# Designing a minibinder for a Gordonia DNA-binding protein

The site on this DNA-binding protein from Gordonia posed a mixed chemical problem. An exposed strand edge offered backbone groups for hydrogen bonding, while nonpolar side chains beside it needed to be covered without burying polar groups unpaired. The effects described here, structures and outcomes alike, are predictions from a structural model and have not been checked by experiment.

Target sequence, possibly a single domain: MNPIIIDTDSGDELWVASACADHAGVNLREWNAHVSRGRAPAPVARIGHLQLWVAHEVHSWTLERRLTGTNPLRVIRLADDRVGQV

Starting binder, 91 residues: QSFLERLFGGEESDPKIIAIALIAYMLLKYGGDSPEDVDLDEIRSNVTVDEVSPGRVSHRYRGFLFRFSDVPPSKEELERELEEFLERRAQ

Here is the predicted structure of the unmutated complex.
């Protein structure tokens, strides 16, 4: 039972934490750590203890993270593996 | 009176009971609230059920619209699912 949640004021689709983690390709513990360190979008709403994120903000963050610095293998492979192999 | 008796034992119509139960389930499962933290009377007073199109229902609660991508469960299916969830969490 995973409802689609809409903020009626903005029209934005909102996600629960587990949906954010799934989209980002991380587990929930990793997602919570990014949030607590200020390294992920902040939740925009809460119902009781239920926190909600704007889906397009999570999507944009995920794309930016992949493009800007979460590929240490490019640096490591060029310096280490390719030189030692060939 | 148990949480499930308070939720499903009311005099509301089935669509209303289902709406209250779905909001409560979201709070329990995804919010991590305890049954004691879920104020069913507040949810009951603040949830509305709208037919968006023939056979398609939406639930409004506290400035949020909840829509389910699947066919909504029956009242009986939802009660069973909530009972199983609460039992697993207590174990």
């Amino acid at each position: 039972m995973n409802p689609i949640i809409i903020d009626t004021d903005s029209g934005d689709e909102l996600w629960v934490a587990s949906a954010c983690a799934d989209h980002a390709g991380v587990n929930l513990r990793e997602w919570n750590a990014h949030v607590s360190r200020g390294r992920a979008p902040a939740p925009v709403a809460r119902i009781g203890h239920l926190q909600l994120w704007v889906a397009h903000e999570v999507h944009s963050w995920t794309l930016e993270r992949r493009l800007t610095g979460t590929n240490p293998l490019r640096v490591i492979r060029l310096a280490d593996d390719r030189v030692g192999q060939v | 009176q148990s949480f499930l008796e308070r939720l499903f034992g009311g005099e509301e119509s089935d669509p209303k009971i289902i709406a209250i139960a779905l909001i409560a389930y979201m709070l329990l499962k995804y919010g991590g609230d305890s049954p004691e933290d879920v104020d069913l009377d507040e949810i009951r007073s603040n949830v509305t059920v709208d037919e968006v199109s023939p056979g398609r229902v939406s639930h409004r609660y506290r400035g949020f619209l909840f829509r389910f991508s699947d066919v909504p469960p029956s009242k009986e299916e939802l009660e069973r699912e909530l009972e199983e969830f609460l039992e697993r969490r207590a174990q």

At the start, the binder's third strand paired with the target's backbone at Ile4 and Ile6. Its second helix lay across the target's Met1, Pro3, Val16, Ile47 and Leu50, and the following loop reached the target's His49. All replacements were made in the binder, each time in the best design so far, which also served as the comparison.

## Design 1: D33E, D37E and S69T

The binder's Asp33 lay against the target's His49, hydrogen bonding to its backbone and side chain. Asp37 grazed the same histidine, and Ser69, on the third strand, brushed the target's Asn2. With these replacements, predicted affinity was higher, and all three were carried forward.

Glu33 kept the packing and the backbone bond but lost the side-chain bond, while Glu37 remained marginal. Thr69 gained contact with the target's Ile4. Threonine suits strands and adds a nonpolar methyl group, which may have helped, though no replacement was isolated.

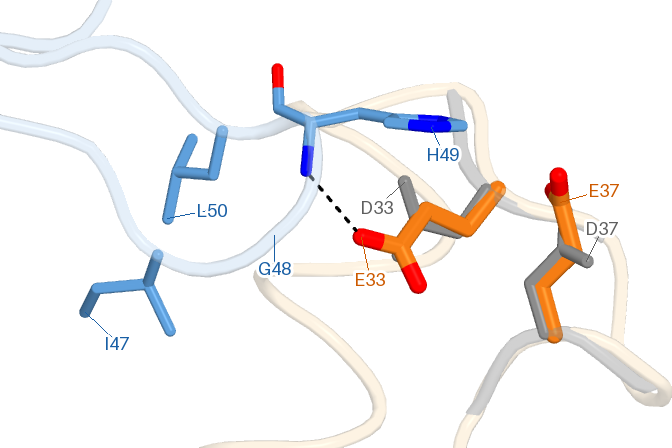
D33E and D37E near the target's Ile47, Gly48, His49 and Leu50, with the old binder laid onto the new pose, old side chains in gray, new ones in orange and target residues in blue. Here and below, any dashes link polar atoms that lie close in one sampled model; a bond that most other predictions lack is treated as absent in the text.

## Design 2: F68M

Phe68, on the binder's third strand, rested against the target's Met1 and Pro3. Methionine left the ranking essentially unchanged and was not kept. It reached both target residues, suggesting that a flexible nonpolar chain could stand in for the ring.

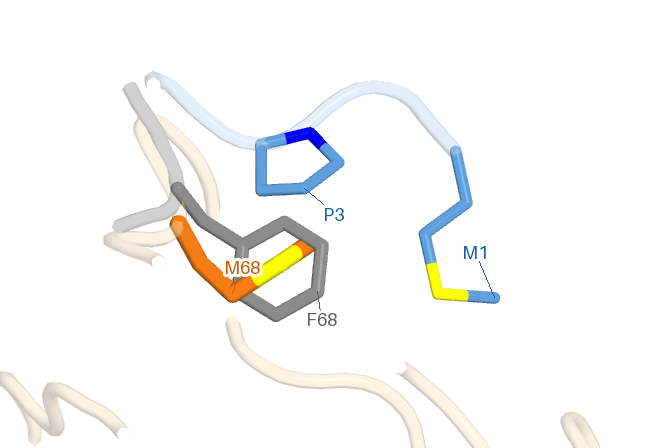
F68M with the target's Met1 and Pro3.

## Design 3: M26F, L27M and R62L

In the binder's second helix, Met26 touched the target's Pro3, and Leu27 covered Ile47 and Leu50. The loop residue Arg62 met the target's Val86 and hydrogen bonded to the backbone of Gln85. This combination was predicted to bind worse and was dropped.

Phe26 added the target's Ile5 and Leu50 to its contacts, but Met27 only skimmed Ile47, and Leu62 made no lasting contact. The binder's Tyr30 also lost its hydrogen bond to the target's Asn2. Any of the replacements could have contributed.

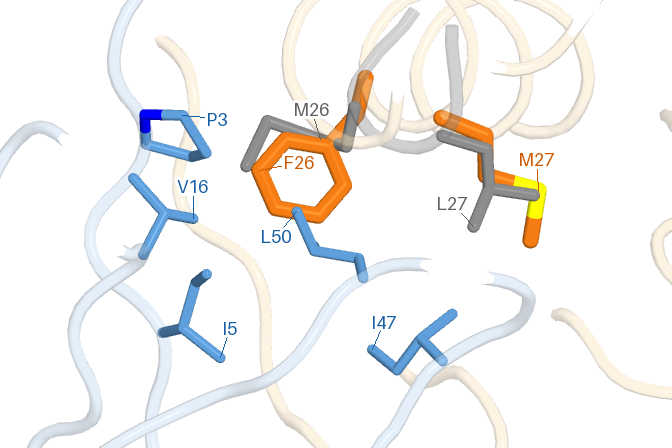
M26F and L27M among the target's Pro3, Ile5, Val16, Ile47 and Leu50.

## Design 4: E33A

The binder's Glu33 leaned on the target's His49 and hydrogen bonded to its backbone. The alanine design ranked lower and was discarded. A methyl group cannot hydrogen bond, and Ala33 no longer held the histidine at all, which probably explained the decline. A new bond from the backbone of the binder's Gly63 to the target's Arg82 evidently did not compensate.

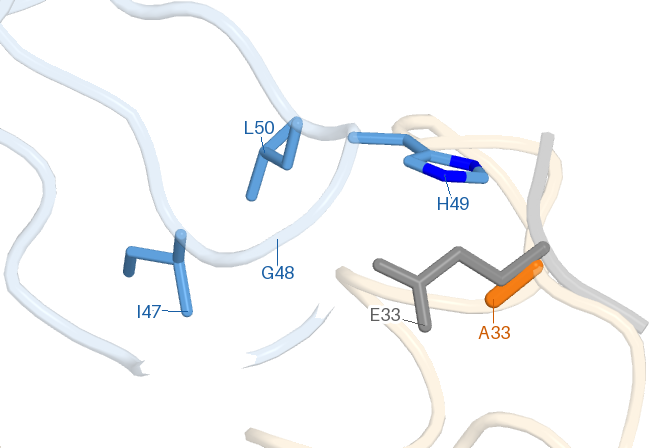
E33A beside the target's loop around Gly48 and His49.

## Design 5: M26E

The binder's Met26 sat against the target's Pro3, in largely nonpolar surroundings. Predicted affinity was far lower with glutamate, so methionine stayed.

Glu26 came near the target's Met1, Asn2, Pro3, Ile5, Val16 and Leu50 without settling against any, and the binder's Leu22 lost Pro3. The likely cost was stripping water from a carboxylate with no charged partner nearby.

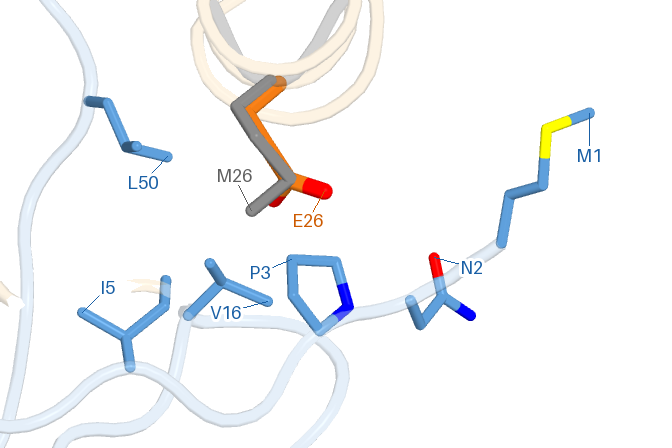
M26E among the target's Met1, Asn2, Pro3, Ile5, Val16 and Leu50.

## Design 6: E37L

Glu37, in a binder loop, had only glancing contact with the target's His49. Leucine was expected to hurt binding and was not adopted.

Leu37 had no consistent target partner. Elsewhere, the binder's Glu33 gained a side-chain bond to His49, while Leu22 lost the target's Pro3. An acidic group may suit this spot near the histidine better than a nonpolar one, but so faint a contact was weak evidence.

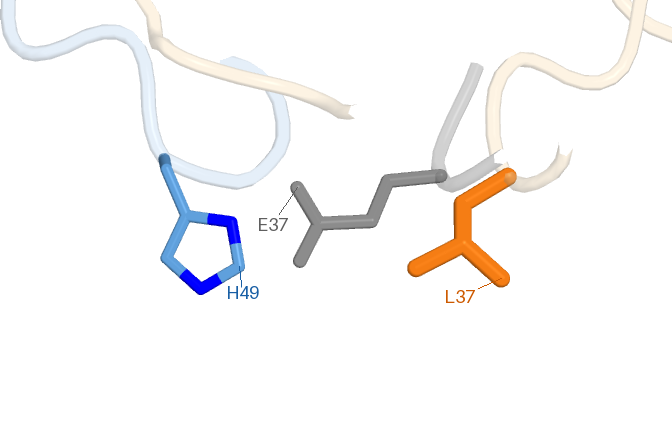
E37L and the target's His49.

## Design 7: E37D, V47I and F64L

The binder's Glu37 grazed the target's His49, and its loop residue Val47 had no regular target contact. Phe64, on the third strand, nestled among the target's Ile5, Leu14, Ala45, Ile47 and Leu52. The design ranked about level, and the best design so far stood.

Neither Asp37 nor the binder's new Ile47 engaged the target. Leu64 held the target's Ile5, Ile47 and Leu52 but gave up Leu14 and Ala45. Leucine apparently covered enough of this hydrophobic patch, although the other replacements could have masked a cost.

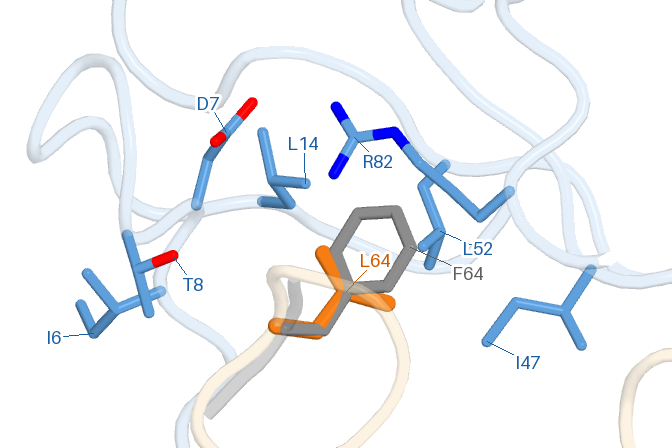
F64L with target residues including Leu14, Ile47 and Leu52.

## Design 8: E37T

This replacement again concerned the binder's Glu37, at the fringe of the target's His49. Threonine was predicted to bind worse and was set aside.

Thr37 made no stable contact, and the binder's Glu33 lost both its packing and its backbone bond with His49. Position 37 may therefore have acted indirectly, by influencing how the loop sat.

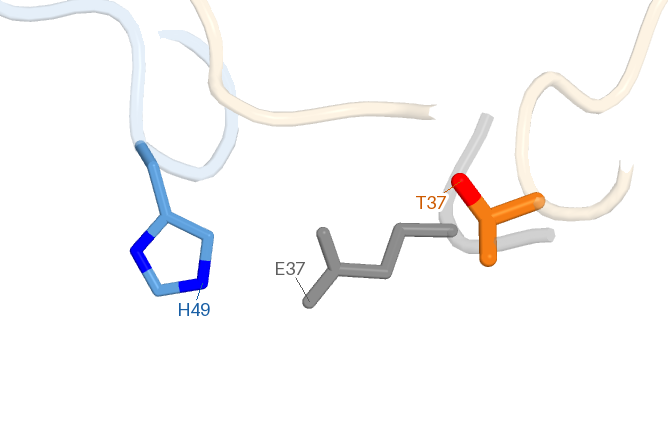
E37T and the target's His49.

## Design 9: E33Y

The binder's Glu33 supplied packing and a backbone hydrogen bond at the target's His49. With tyrosine the design ranked lower, so glutamate remained. Tyr33 preserved both interactions, and the contacts therefore did not explain the result. Loss of the negative charge was one possibility.

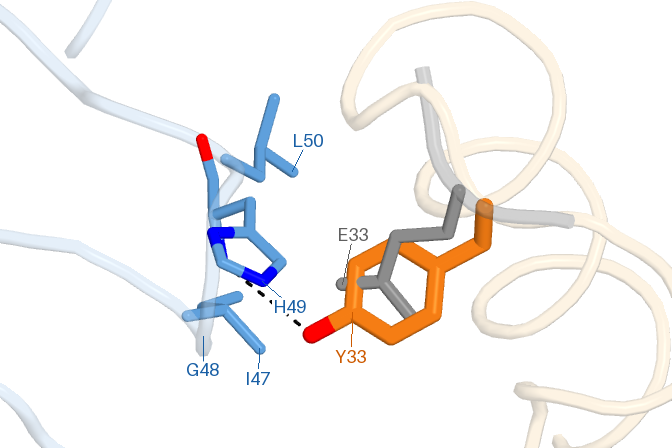
E33Y beside the target's Ile47, Gly48, His49 and Leu50.

## Design 10: M26W

At position 26, the binder's flexible methionine met the target's Pro3. Tryptophan was expected to hurt binding greatly and went no further.

Trp26 touched the target's Pro3 and Ile5, but the binder's Leu22 and Phe66 both lost Pro3. The large, rigid indole probably crowded its neighbours away from the proline.

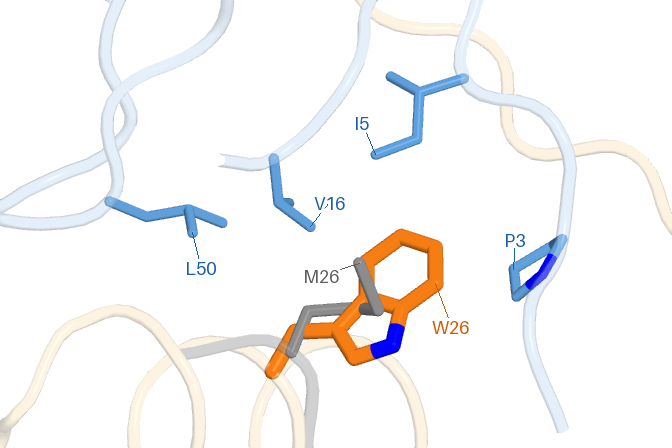
M26W against the target's Pro3, Ile5, Val16 and Leu50.

## Design 11: E33N, Y61F and R67Q

The binder's Glu33 held the target's His49, Tyr61 on the second strand rested on the target's Ile47, and Arg67 paired backbone to backbone with Ile4. Together, the replacements ranked far lower, and none was retained.

Asn33 still touched His49 but lacked the backbone bond, and Phe61 only brushed Ile47. Gln67 preserved the strand pairing. Loosening around the target's Ile47 and His49 was a plausible cause, though the shares could not be separated.

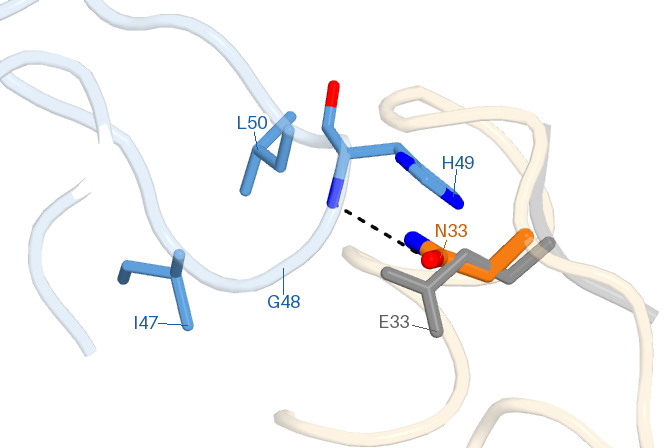
E33N near the target's Ile47, Gly48, His49 and Leu50.

## Design 12: E33Y, S34D and F64L

The binder's Glu33 bonded to the target's His49, neighbouring Ser34 had no persistent contact, and Phe64 occupied the patch around the target's Ile5 and Leu52. Predicted affinity hardly moved, and the replacements were not carried forward.

Tyr33 kept the His49 interactions, Asp34 stayed off the target, and Leu64 again gave up Leu14 and Ala45. Since E33Y alone had ranked lower, its companions seemed to offset it. Asp34 may have restored useful negative charge to the loop, but it was not tested alone.

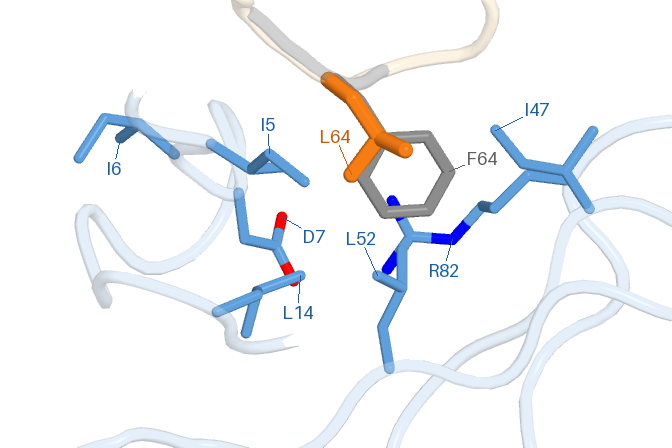
F64L with target residues including Ile5, Leu14, Ile47 and Leu52.

## Design 13: M26F

The binder's Met26, in contact with the target's Pro3, was this time replaced by phenylalanine alone. The design was predicted to bind worse and was not kept.

Phe26 reached the target's Pro3, Ile5, Val16 and Leu50, yet the binder's Leu22 lost Pro3 and Tyr61 lost the target's Ile47. As with tryptophan, the ring seemed to gain contacts at the expense of the surrounding fit.

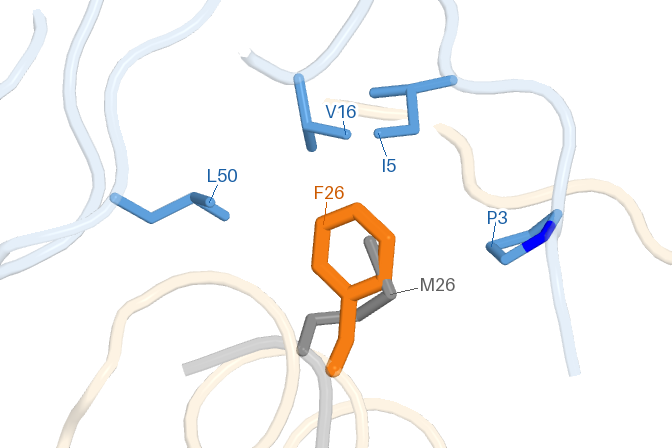
M26F with the target's Pro3, Ile5, Val16 and Leu50.

## Design 14: L22Y

Leu22, in the binder's second helix, touched the target's Met1 and Pro3. Tyrosine was expected neither to help nor to hurt appreciably, and leucine stayed.

Tyr22 retained only Pro3. The binder's Tyr30 also lost its bond to the target's Asn2, and Phe68 lost Met1. These contacts at the target's N-terminus apparently could shift at little cost.

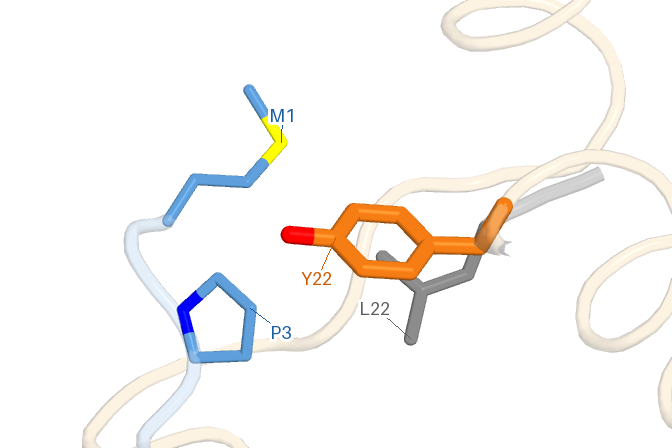
L22Y beside the target's Met1 and Pro3.

## Design 15: F66I

Phe66, in the middle of the binder's third strand, lay over the target's Pro3 and Ile5. The isoleucine design ranked higher and became the best design so far.

Ile66 held only Ile5, and the binder's Leu22 and Phe68 lost the target's Pro3 and Met1, respectively. However, the binder's Met26 gained Leu50, while Tyr30 settled against the target's Asn2 and hydrogen bonded to the backbone of Met1. A smaller, β-branched side chain probably suited the strand and left the helix room to seat better.

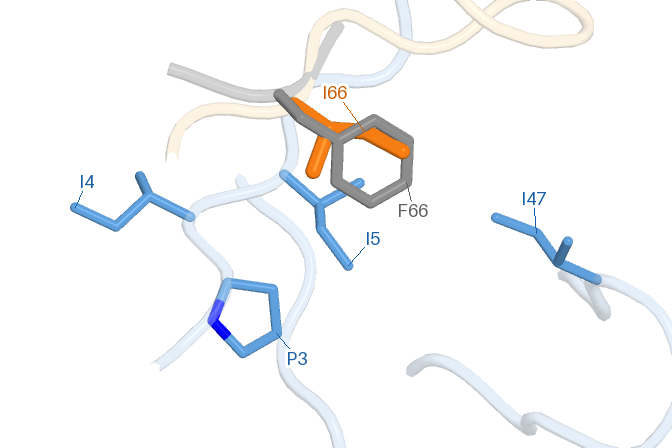
F66I with the target's Pro3, Ile4, Ile5 and Ile47.

## Design 16: E37T, R67Y and F68Q

In the binder now carrying Ile66, Glu37 skimmed the target's His49, Arg67 paired with and rested against Ile4, and Phe68 covered Pro3. This set was predicted to bind far worse and was abandoned.

Tyr67 kept the Ile4 interactions, but Gln68 left Pro3 and merely grazed Asn2. Thr37 was out of contact, and the binder's Glu33 again lost its bond to His49. The binder's Tyr30 lost its recent gains, though Leu22, Met26 and Phe64 picked up contacts. E37T had already been unfavorable alone, and a polar amide in place of the cover on Pro3 may have added to that.

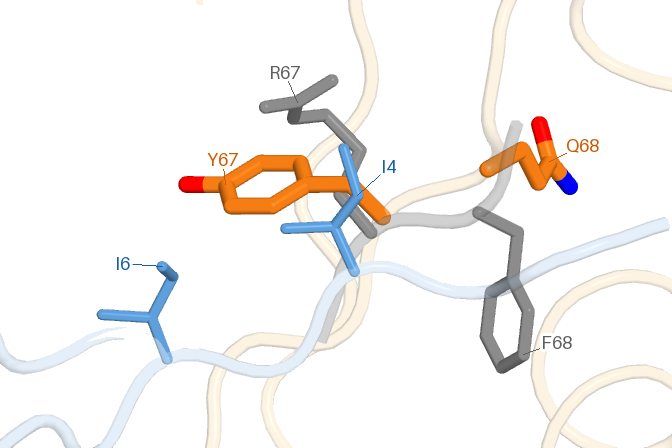
R67Y and F68Q with the target's Ile4 and Ile6, the old binder laid onto the new pose.

## Design 17: E33K, F64I and T69A

The binder's Glu33 held the target's His49, and Phe64 filled the hydrophobic patch while also touching Asp7. Thr69 lay against the target's Ile4 and bonded to the backbone of Asn2 through both its main chain and its hydroxyl. Predicted affinity was much lower, and the previous residues were retained.

Lys33 touched His49 without the hydrogen bond, Ile64 made only loose contacts, and Ala69 kept just the main-chain pairing. The binder's Tyr30 and Leu65 also lost contacts, while Ile66 and Phe68 gained some. Isoleucine branches closer to the backbone than leucine and may have reached the patch poorly, but every replacement removed something, so none could be singled out.

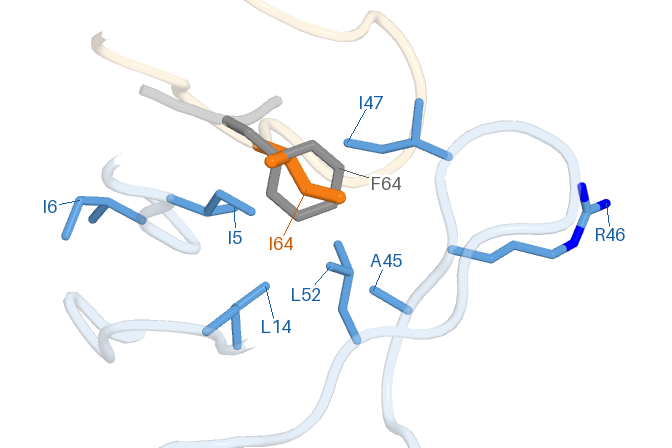
F64I among target residues including Ile5, Leu14, Ala45, Ile47 and Leu52.

## Design 18: L82F

Leu82, in the binder's fourth helix, was just within reach of the target's Met1. Phenylalanine made no real difference to the ranking and was not adopted. Phe82 stayed clear of the target, while the binder's Leu22 gained Met1. The position was probably too peripheral to matter much.

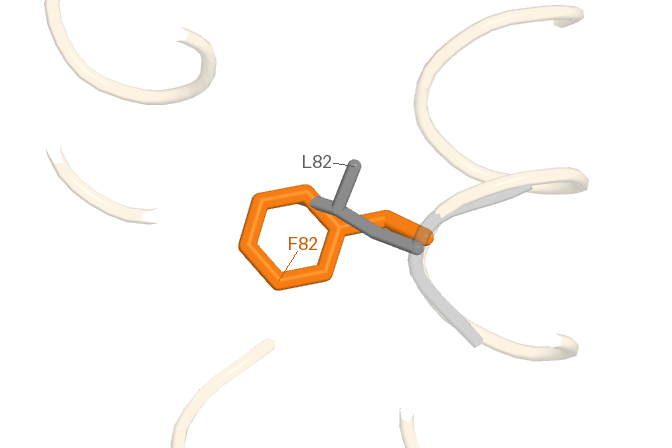
L82F, with the old binder laid onto the new pose and no target residue close enough to be drawn.

## The final design

The best overall was design 15, carrying D33E, D37E, F66I and S69T. It ranked far higher than the start, and its interface was predicted with confidence.

Final sequence: QSFLERLFGGEESDPKIIAIALIAYMLLKYGGESPEEVDLDEIRSNVTVDEVSPGRVSHRYRGFLIRFTDVPPSKEELERELEEFLERRAQ

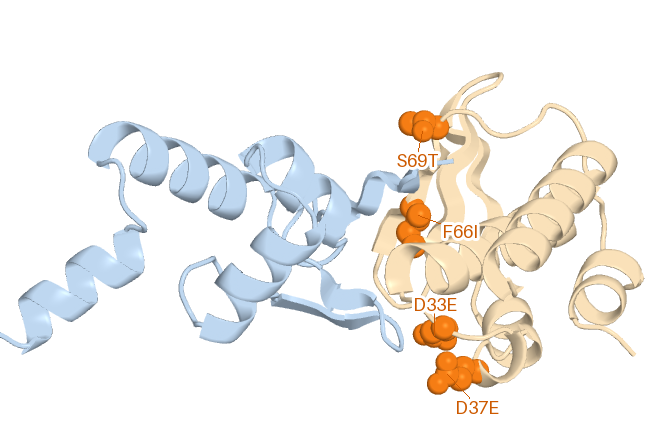
The whole final complex, with the target in pale blue, the binder in pale orange and side chains that differ from the start as orange spheres.

## What this target wants from a binder

The predictions favored a strand paired along the target's N-terminal segment, with binder residues 63, 65, 67 and 69 bonding to the backbone of Thr8, Ile6, Ile4 and Asn2. On that strand, they favored isoleucine over phenylalanine at 66, and a nonpolar side chain, phenylalanine or methionine, at 68 over the target's Pro3. Position 64 covered the hydrophobic patch with phenylalanine, and leucine appeared tolerable. Threonine at 69 offered packing and a hydrogen bond, though it was never tested alone.

In the binder's helix, the predictions favored flexible, nonpolar methionine at 26, and argued against glutamate or an aromatic ring there. Binder Leu27 and Tyr61 covered the target's Ile47, and Tyr30 bonded to its N-terminus. Near the target's His49, they favored an acidic loop with glutamate at 33 and 37. The single replacements to avoid there were alanine or tyrosine at 33 and leucine or threonine at 37.

Aromatic rings at binder positions 22 and 82 brought no predicted gain. Overall, side chains that left room for their neighbours fared better than bulky ones that made more contacts of their own.